Antibody recognition of an SCP domain from Planctomycetia

The target is an SCP domain-containing protein from Planctomycetia, and the sequence used may be just one domain of it. Its site combines an exposed loop with neighboring helices, strands and the chain's end. The binder is an antibody Fv.

Target sequence: MSPCALVSLLLPCTVLSLPTPADEDTQFYLRLTEMEIVRCTNEERIRYGLSPLKVDLQLVESARDHGSWMAGRQTLQHTSAMVGENIAMGQATAAEAVRDWMNSPGHRANILNGTYTRIGVAAYVAPNGTIYWCQQFLY

Starting design: VH: EVKLQESGGGLVQPGGSMKLSCVASGFDISDLWLSWVRQSPEKGLEWVAEIRDEFDNYATHYAESVKGKFIISRDDSKSRLYLQMNSLRAEDTGIYYCVLLNRNSPRFHYWGQGTSVTVSS VL: DIQLTQSPAFMAASPGEKVTITCSVSSSKIRYALHWYQQKSETSPKPWIYGASNLMSGVPVRFSGSGSGTSYSLTISSMEAEDAATYYCQQLYTLPRTFGGGTKLEIK

A model of the two together, with the target as the first chain:
Amino acid sequence: MSPCALVSLLLPCTVLSLPTPADEDTQFYLRLTEMEIVRCTNEERIRYGLSPLKVDLQLVESARDHGSWMAGRQTLQHTSAMVGENIAMGQATAAEAVRDWMNSPGHRANILNGTYTRIGVAAYVAPNGTIYWCQQFLY
Amino acid sequence: EVKLQESGGGLVQPGGSMKLSCVASGFDISDLWLSWVRQSPEKGLEWVAEIRDEFDNYATHYAESVKGKFIISRDDSKSRLYLQMNSLRAEDTGIYYCVLLNRNSPRFHYWGQGTSVTVSS
Amino acid sequence: DIQLTQSPAFMAASPGEKVTITCSVSSSKIRYALHWYQQKSETSPKPWIYGASNLMSGVPVRFSGSGSGTSYSLTISSMEAEDAATYYCQQLYTLPRTFGGGTKLEIK
Repeated sequence: MSPCALVSLLLPCTVLSLPTPADEDTQFYLRLTEMEIVRCTNEERIRYGLSPLKVDLQLVESARDHGSWMAGRQTLQHTSAMVGENIAMGQATAAEAVRDWMNSPGHRANILNGTYTRIGVAAYVAPNGTIYWCQQFLY
Repeated sequence: EVKLQESGGGLVQPGGSMKLSCVASGFDISDLWLSWVRQSPEKGLEWVAEIRDEFDNYATHYAESVKGKFIISRDDSKSRLYLQMNSLRAEDTGIYYCVLLNRNSPRFHYWGQGTSVTVSS
Repeated sequence: DIQLTQSPAFMAASPGEKVTITCSVSSSKIRYALHWYQQKSETSPKPWIYGASNLMSGVPVRFSGSGSGTSYSLTISSMEAEDAATYYCQQLYTLPRTFGGGTKLEIK
């Protein structure tokens, strides 16, 4: 299983892996890094016997608003929205961010929460080059 | 059955202080976001303050109208939420509710019975 | 601050009549964080509908919630006497957490 090995892509991502029209719309709306956060997150959920989360476009907008705010202020701080949330700064890849969340009990509990069905994600590069990562969850 | 009971309300003069307490019987509050909401005929329902759980480093937030006057706090080992109210004014008069919410499961959402606060000379 | 404007402020309905209460919101970003409460005289507000459209446990199926963007509604398909109450909307998307002004619903 080498899902994160495709992050360095020698060719454009193939759309042949897209399962439905809603997933196609989601793929075209999401940036590549955001797609990788979703993919790595759902791989962990499937490993633990959970259903994959569906991308919710309003939650993506929420995660992007917050991620851009954190990067712009160079501040790691949770959103005020009533959502489940994992944030991080400094990881170079989505796979690294998800791995670090899975190694932290509170963050892992969010990823493995069986009551969540939806996910929104974002990543932004701050002026100093640091990447800020955000994922948000909803039931 | 979840039971929330506020206490500590009553009559207080302008400029005075008062501390409200809320006890959550029958469950662990440690993973909940906790808040105070007040209600008056003039302003309706008004969010006052919130305190988050350990995952959010117990972050606190206040309505602008009470910032600097009120202090929200929690004691998870006693299943209690508090509101210290200082420099009270007539505009702070109302019924004060404690509110418990699980940000991860919005069905887990409870309001207390309320305690009355009257700021009057 | 996100403003929530409820309309009407007051209405009365006969038994069996369809009731619709609206909540207009100054931001289009709040659908999943829009909640409804029912309050009867001398009692605290009760959570009623969460996430715009999901009924709390024990809420009769004649209630429904709908909406998106800046416009949300609570609907009672067939008014019953026990539904007489004041209904409030609230957003939990951002600080400060704001409520609508309420809609007082009476039985005719």

Numbering is sequential along each chain, rather than by an antibody scheme. H: and L: mark the binder's heavy and light chains, and unprefixed residues belong to the target. Every structure and binding effect described here comes from computation, and none is measured.

At the start, the target's His78 to Val83 loop meets CDR-H1, CDR-H2, CDR-H3, CDR-L1 and CDR-L3. CDR-L1 also faces the helix bearing Gln58, Leu59, Ser62 and Asp65, while CDR-H3 reaches Tyr116 and the terminal Tyr139. Each trial modifies the working design, the best so far, and is compared with it.

Trial 1 combines H:p.Leu101Phe in CDR-H3 with L:p.Leu95Phe in CDR-L3, and binding is predicted to stay about the same. The rings take over the leucines' contacts, H:Phe101 with Met82 and L:Phe95 with Ser80, suggesting room for larger hydrophobic groups. L:Arg31 gains contacts with Gln58, Glu61 and Asp65 without net benefit. The starting design is retained.

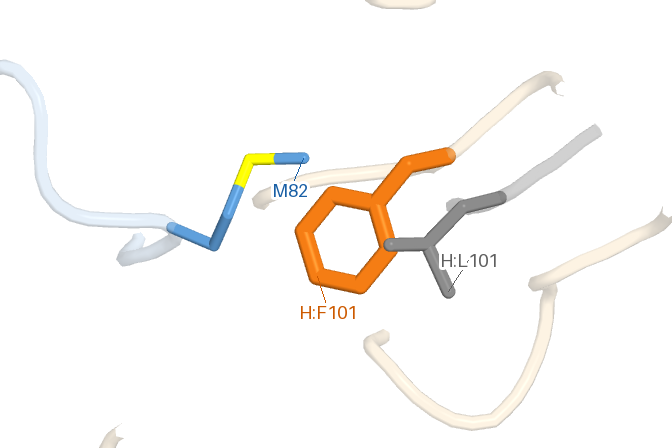
H:p.Leu101Phe beside Met82, with the old side chain gray, the new one orange and target residues blue. The close-ups each come from a single predicted structure, whose polar contacts are dashed; only those that persist from model to model count as bonds in the text.

Trial 2 pairs L:p.Tyr50Glu in the framework with L:p.Arg97Trp in CDR-L3 and is computed to be strongly unfavorable. Previously, L:Tyr50 rests against Tyr139 and L:Arg97 hydrogen bonds to the Ser80 backbone. The variant cannot be placed reliably on the target. Losing either the aromatic contact or arginine's long, flexible donor could be responsible, and both substitutions are discarded.

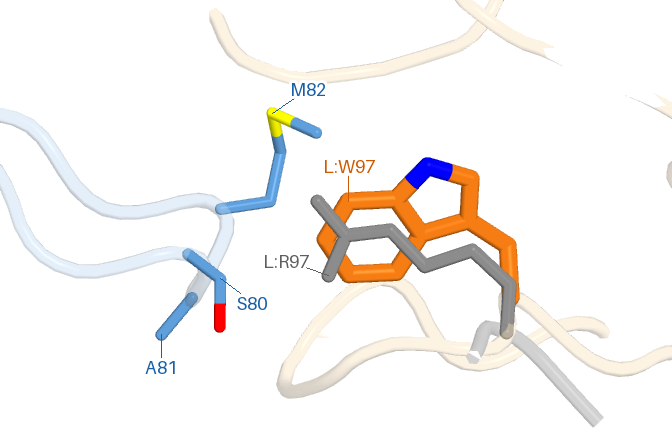
L:p.Arg97Trp with Ser80, Ala81 and Met82.

In trial 3, H:p.Asp56Glu in CDR-H2 and L:p.Leu95Trp are together expected to hurt. The original residues contact His78 and Ser80, respectively, but the new binding arrangement is uncertain. Both replacements are larger and might crowd the target loop, although their effects cannot be separated. Neither is kept.

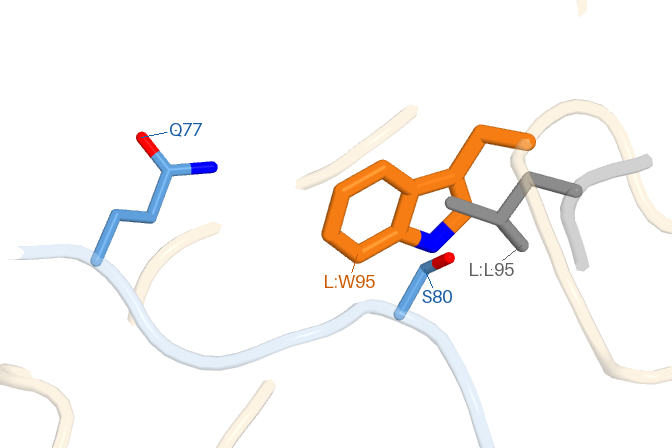
L:p.Leu95Trp near Gln77 and Ser80.

Trial 4 introduces L:p.Tyr50Arg alone, which is computed to be neutral. Arginine preserves the contact with Tyr139 and adds a hydrogen bond to it, so an aromatic ring appears dispensable here. Elsewhere, H:Arg52 shifts its hydrogen bond from the Thr79 backbone to that of His78, and H:Phe55 exchanges Gly106 and His107 for Ile87. The working design is unchanged.

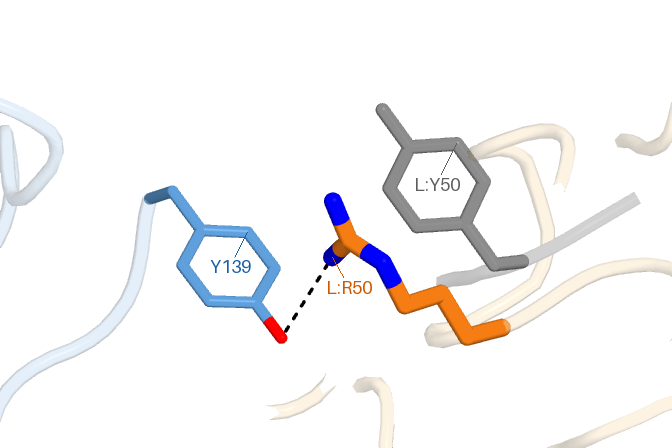
L:p.Tyr50Arg next to Tyr139.

With L:p.Tyr32Phe in CDR-L1, trial 5 is predicted to bind more tightly. The tyrosine lies against Leu59, Val83 and Leu138 and hydrogen bonds to Ser62. Phenylalanine keeps the hydrophobic contacts and simply rests against Ser62. In this largely nonpolar pocket, the hydrogen bond may not repay the cost of burying a hydroxyl. The substitution enters the working design.

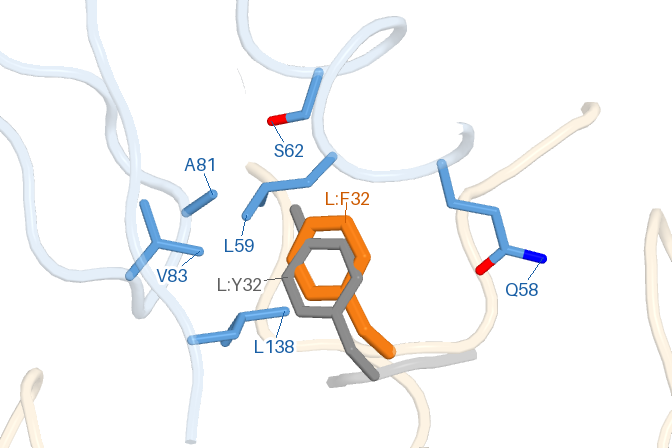
L:p.Tyr32Phe among Gln58, Leu59, Ser62, Ala81, Val83 and Leu138.

Trial 6 alters CDR-H3 with H:p.Arg103Lys and H:p.Pro106Gly, and the pair is predicted to improve binding. The arginine's hydrogen bond to the Val83 backbone gives way to lysine contacts with Met82 and Gly84, while glycine only grazes Tyr139, which proline contacted fully. L:Phe32 gains a backbone hydrogen bond to Gln58, L:Tyr93 meets Ser62, and H:Arg52 loses a bond to Ser80. A slimmer, more flexible loop may settle better, but neither substitution can be credited alone. Both are carried forward.

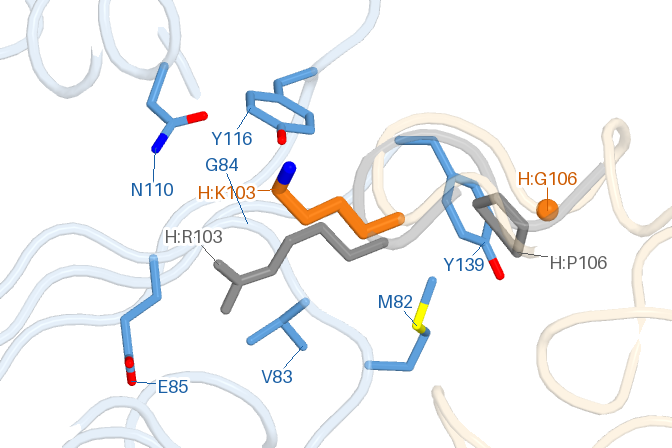
H:p.Arg103Lys and H:p.Pro106Gly with Met82, Val83, Gly84 and Tyr139 among the nearby target residues.

Trial 7 brings together L:p.Lys29Tyr and L:p.Ile30Asn in CDR-L1 with L:p.Tyr50Ile, and is predicted to bind far worse. L:Asn30 engages Gln58 more than isoleucine did, but the L:Lys29 salt bridge to Asp65 disappears, as do the L:Tyr50 contact with Tyr139 and the L:Phe32 bond to Gln58. Lost charge pairing and shorter reach toward Tyr139 are both plausible causes. The set is dropped.

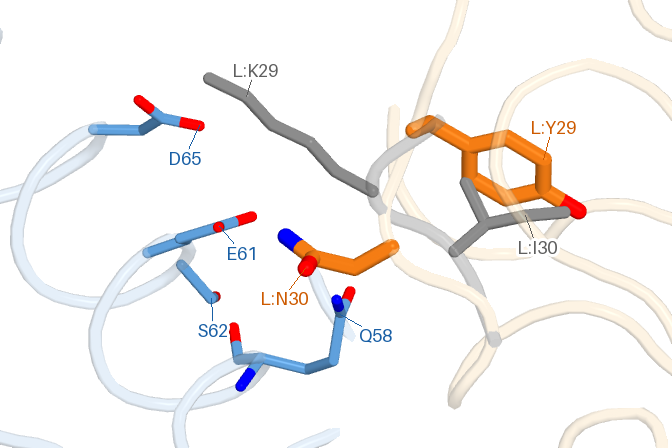
L:p.Ile30Asn and L:p.Lys29Tyr facing Gln58, Glu61, Ser62 and Asp65.

In trial 8, L:p.Phe32His, L:p.Asn54Ile in CDR-L2 and L:p.Leu95Thr are predicted to impair binding severely. Histidine contacts and hydrogen bonds to Gln58 but gives up Leu59, Ser62, Val83 and Leu138. L:Ile54 makes fuller contact with Tyr139, whereas L:Thr95 scarcely reaches Ser80, and L:Tyr93 loses Ser62. Vacating the hydrophobic pocket is a likely contributor, in keeping with trial 5. None is adopted.

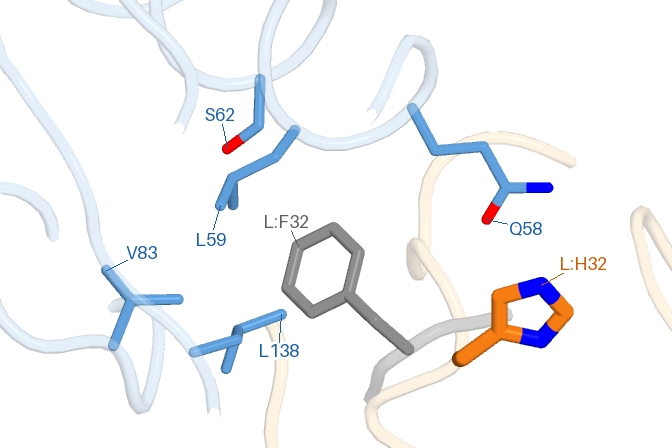
L:p.Phe32His with Gln58, Leu59, Ser62, Val83 and Leu138.

Trial 9, H:p.Glu54Lys in CDR-H2, leaves predicted binding essentially unchanged. Neither residue makes lasting contact with the target, which probably explains why charge reversal is tolerated. The backbone hydrogen bonds from L:Arg31 and L:Phe32 to Gln58 vanish without evident cost. The working design keeps its glutamate.

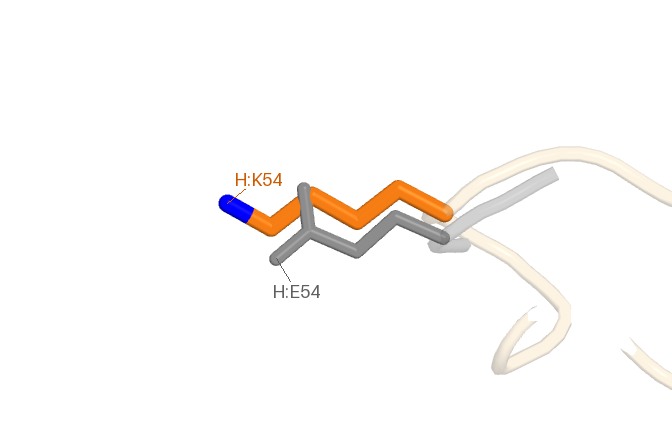
H:p.Glu54Lys, with no target residue close enough to be drawn.

The combination in trial 10, H:p.Lys103Leu and L:p.Leu95Met, is expected to hurt considerably. Lysine had lain along Met82 and Gly84, and leucine against Ser80, but the variant has no dependable modelled orientation. A branched, uncharged residue may suit H:103 poorly, though the methionine could also be at fault. Both are set aside.

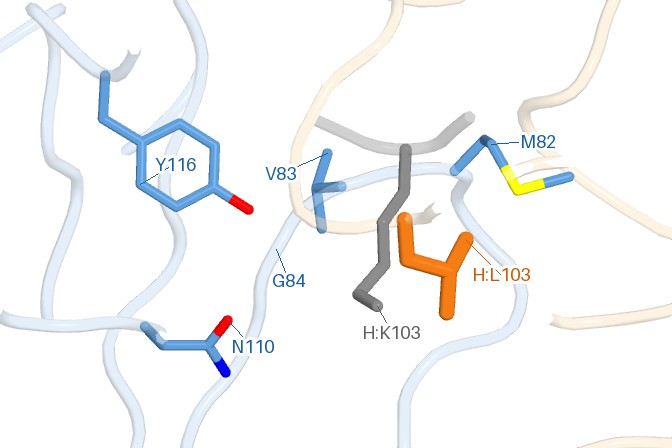
H:p.Lys103Leu near Met82, Val83, Gly84, Asn110 and Tyr116.

Trial 11 makes the single substitution H:p.Gly106Leu and is predicted to bind much more weakly. Leucine turns glycine's marginal contact with Tyr139 into a full one, so added contact does not account for the result. Since the compact proline was also accommodated, a projecting side chain may crowd the interface or disturb the shape of CDR-H3. Glycine stays.

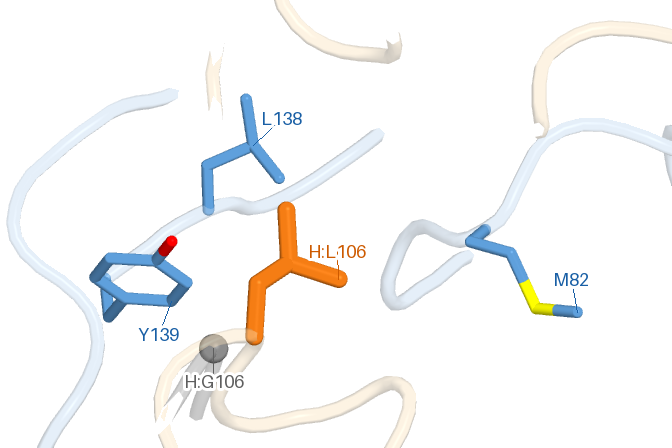
H:p.Gly106Leu beside Met82, Leu138 and Tyr139.

For trial 12, L:p.Arg31Ile in CDR-L1 is expected neither to help nor to hurt. This position and L:Phe32 both lose their backbone hydrogen bonds to Gln58, while L:Ile30 comes against Glu61 and Ser62. The loop seems able to trade contacts along the helix. Arginine is retained.

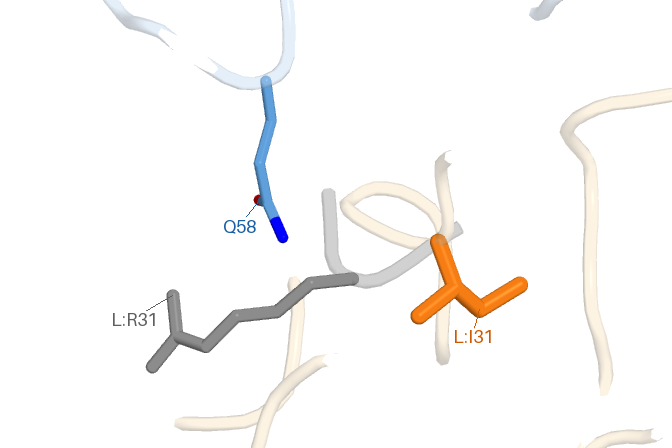
L:p.Arg31Ile near Gln58.

Trial 13 combines H:p.Asp56Ser, H:p.Ser105Phe in CDR-H3 and L:p.Phe32Tyr, and is computed to be highly unfavorable. The previous residues contact His78, the edge of Tyr139 and the hydrophobic pocket, respectively; the new interface is too uncertain to describe. Restoring tyrosine reverses trial 5, but earlier designs hold a defined position with it, so the heavy-chain changes probably contribute. The working design stands.

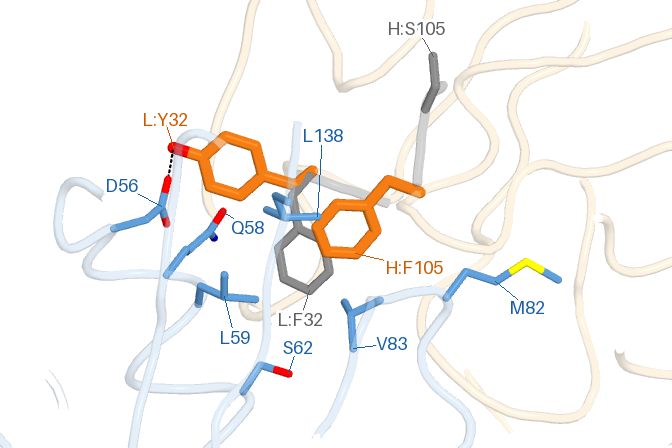
L:p.Phe32Tyr and H:p.Ser105Phe with target residues including Leu59, Ser62, Met82, Val83 and Leu138.

In trial 14, H:p.Phe55Ser in CDR-H2 with L:p.Ile30Ser is predicted to bind far more weakly. The phenylalanine had covered His78, Gly106 and His107, while the isoleucine only brushed Gln58. No trustworthy arrangement emerges for the variant. Removing the broad aromatic surface is the likelier cause, although it is not tested alone. Neither serine is kept.

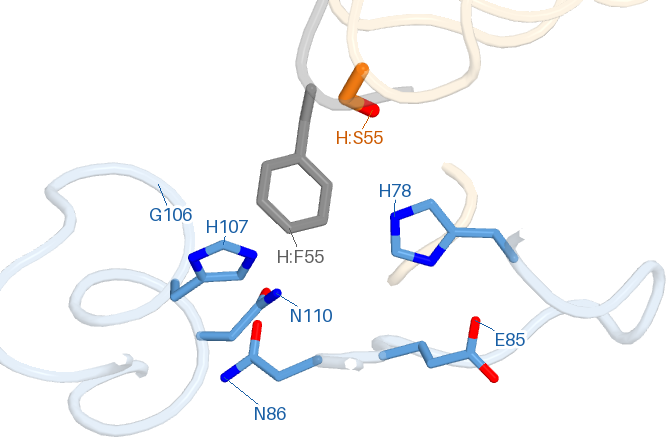
H:p.Phe55Ser with His78, Glu85, Asn86, Gly106, His107 and Asn110.

Trial 15, H:p.Ser105Val, is predicted to impair binding. Both residues merely skim Tyr139. H:Asn104 gains a hydrogen bond to Asn113, and the backbone bonds from L:Arg31 and L:Phe32 to Gln58 are lost, as they are harmlessly in trial 9. The contacts thus offer no clear explanation, though a branched side chain may constrain CDR-H3. Serine remains.

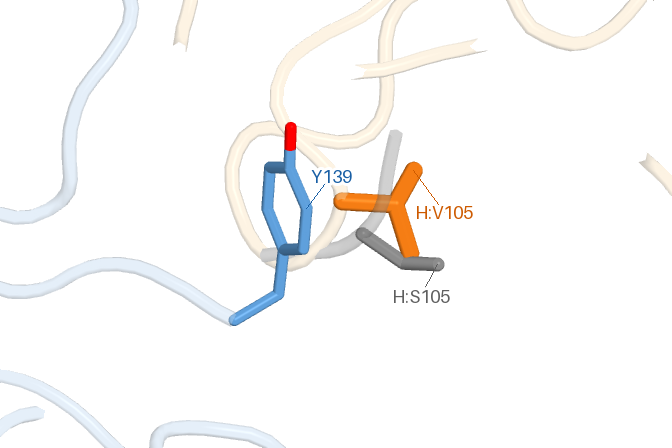
H:p.Ser105Val next to Tyr139.

Trial 16 joins L:p.Ile30Val with L:p.Thr94Ser and L:p.Leu95Tyr in CDR-L3, and is predicted to bind better. Valine loses the faint contact with Gln58, L:Ser94 stays at the margin of Ser80, and tyrosine takes leucine's place against Ser80. H:Asn104 gains a hydrogen bond to Asn113, and L:Arg31 rests against Gln58 as the backbone bonds to that residue disappear. Tyrosine may cover the target loop better, but the contacts single out no cause. All are carried forward.

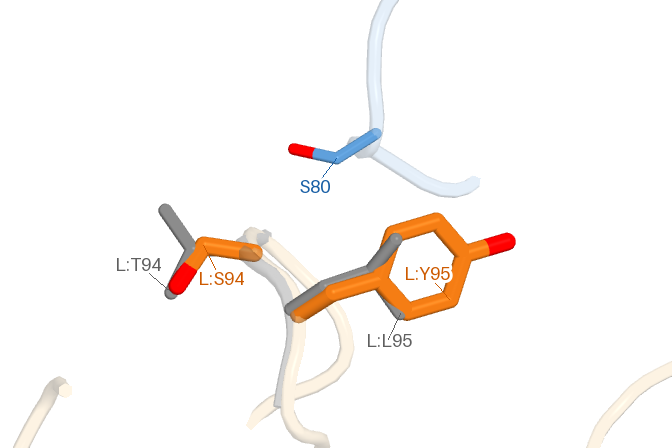
L:p.Leu95Tyr and L:p.Thr94Ser beside Ser80.

This working design is the best overall, with a confidently modelled interface and predicted binding far better than at the start. It carries H:p.Arg103Lys, H:p.Pro106Gly, L:p.Ile30Val, L:p.Tyr32Phe, L:p.Thr94Ser and L:p.Leu95Tyr.

Final design: VH: EVKLQESGGGLVQPGGSMKLSCVASGFDISDLWLSWVRQSPEKGLEWVAEIRDEFDNYATHYAESVKGKFIISRDDSKSRLYLQMNSLRAEDTGIYYCVLLNKNSGRFHYWGQGTSVTVSS VL: DIQLTQSPAFMAASPGEKVTITCSVSSSKVRFALHWYQQKSETSPKPWIYGASNLMSGVPVRFSGSGSGTSYSLTISSMEAEDAATYYCQQLYSYPRTFGGGTKLEIK

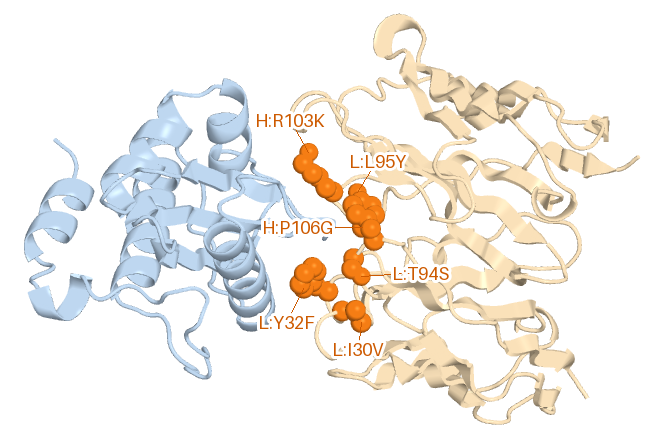
The whole final complex, with the target pale blue, the binder pale orange and side chains that differ from the start as orange spheres.

The predictions favor a binder that encloses the His78 to Val83 loop. H:Trp33, H:Leu101, H:Lys103 and L:Leu92 surround Met82, and L:Tyr95 lies against Ser80. H:Arg52, L:Arg97 and the backbones of L:Leu92 and L:Tyr93 hydrogen bond to the loop's main chain. Several of these residues are never varied, so their importance is inferred from the structure alone.

The clearest predicted preference is for a nonpolar aromatic ring at L:32, against Leu59, Val83 and Leu138. Evidence from combined substitutions supports keeping H:Phe55 and H:Asp56 at His78 and a positive charge at L:29 opposite Asp65. Tyr139 accepts tyrosine or arginine at L:50, while H:54 and L:31 tolerate the changes tried. In CDR-H3, the predictions favor lysine at H:103 together with glycine at H:106, and small serine at H:105. They argue against branched hydrophobic side chains at H:105 and H:106, and against trading the hydrophobic fit at L:32 for a hydrogen bond.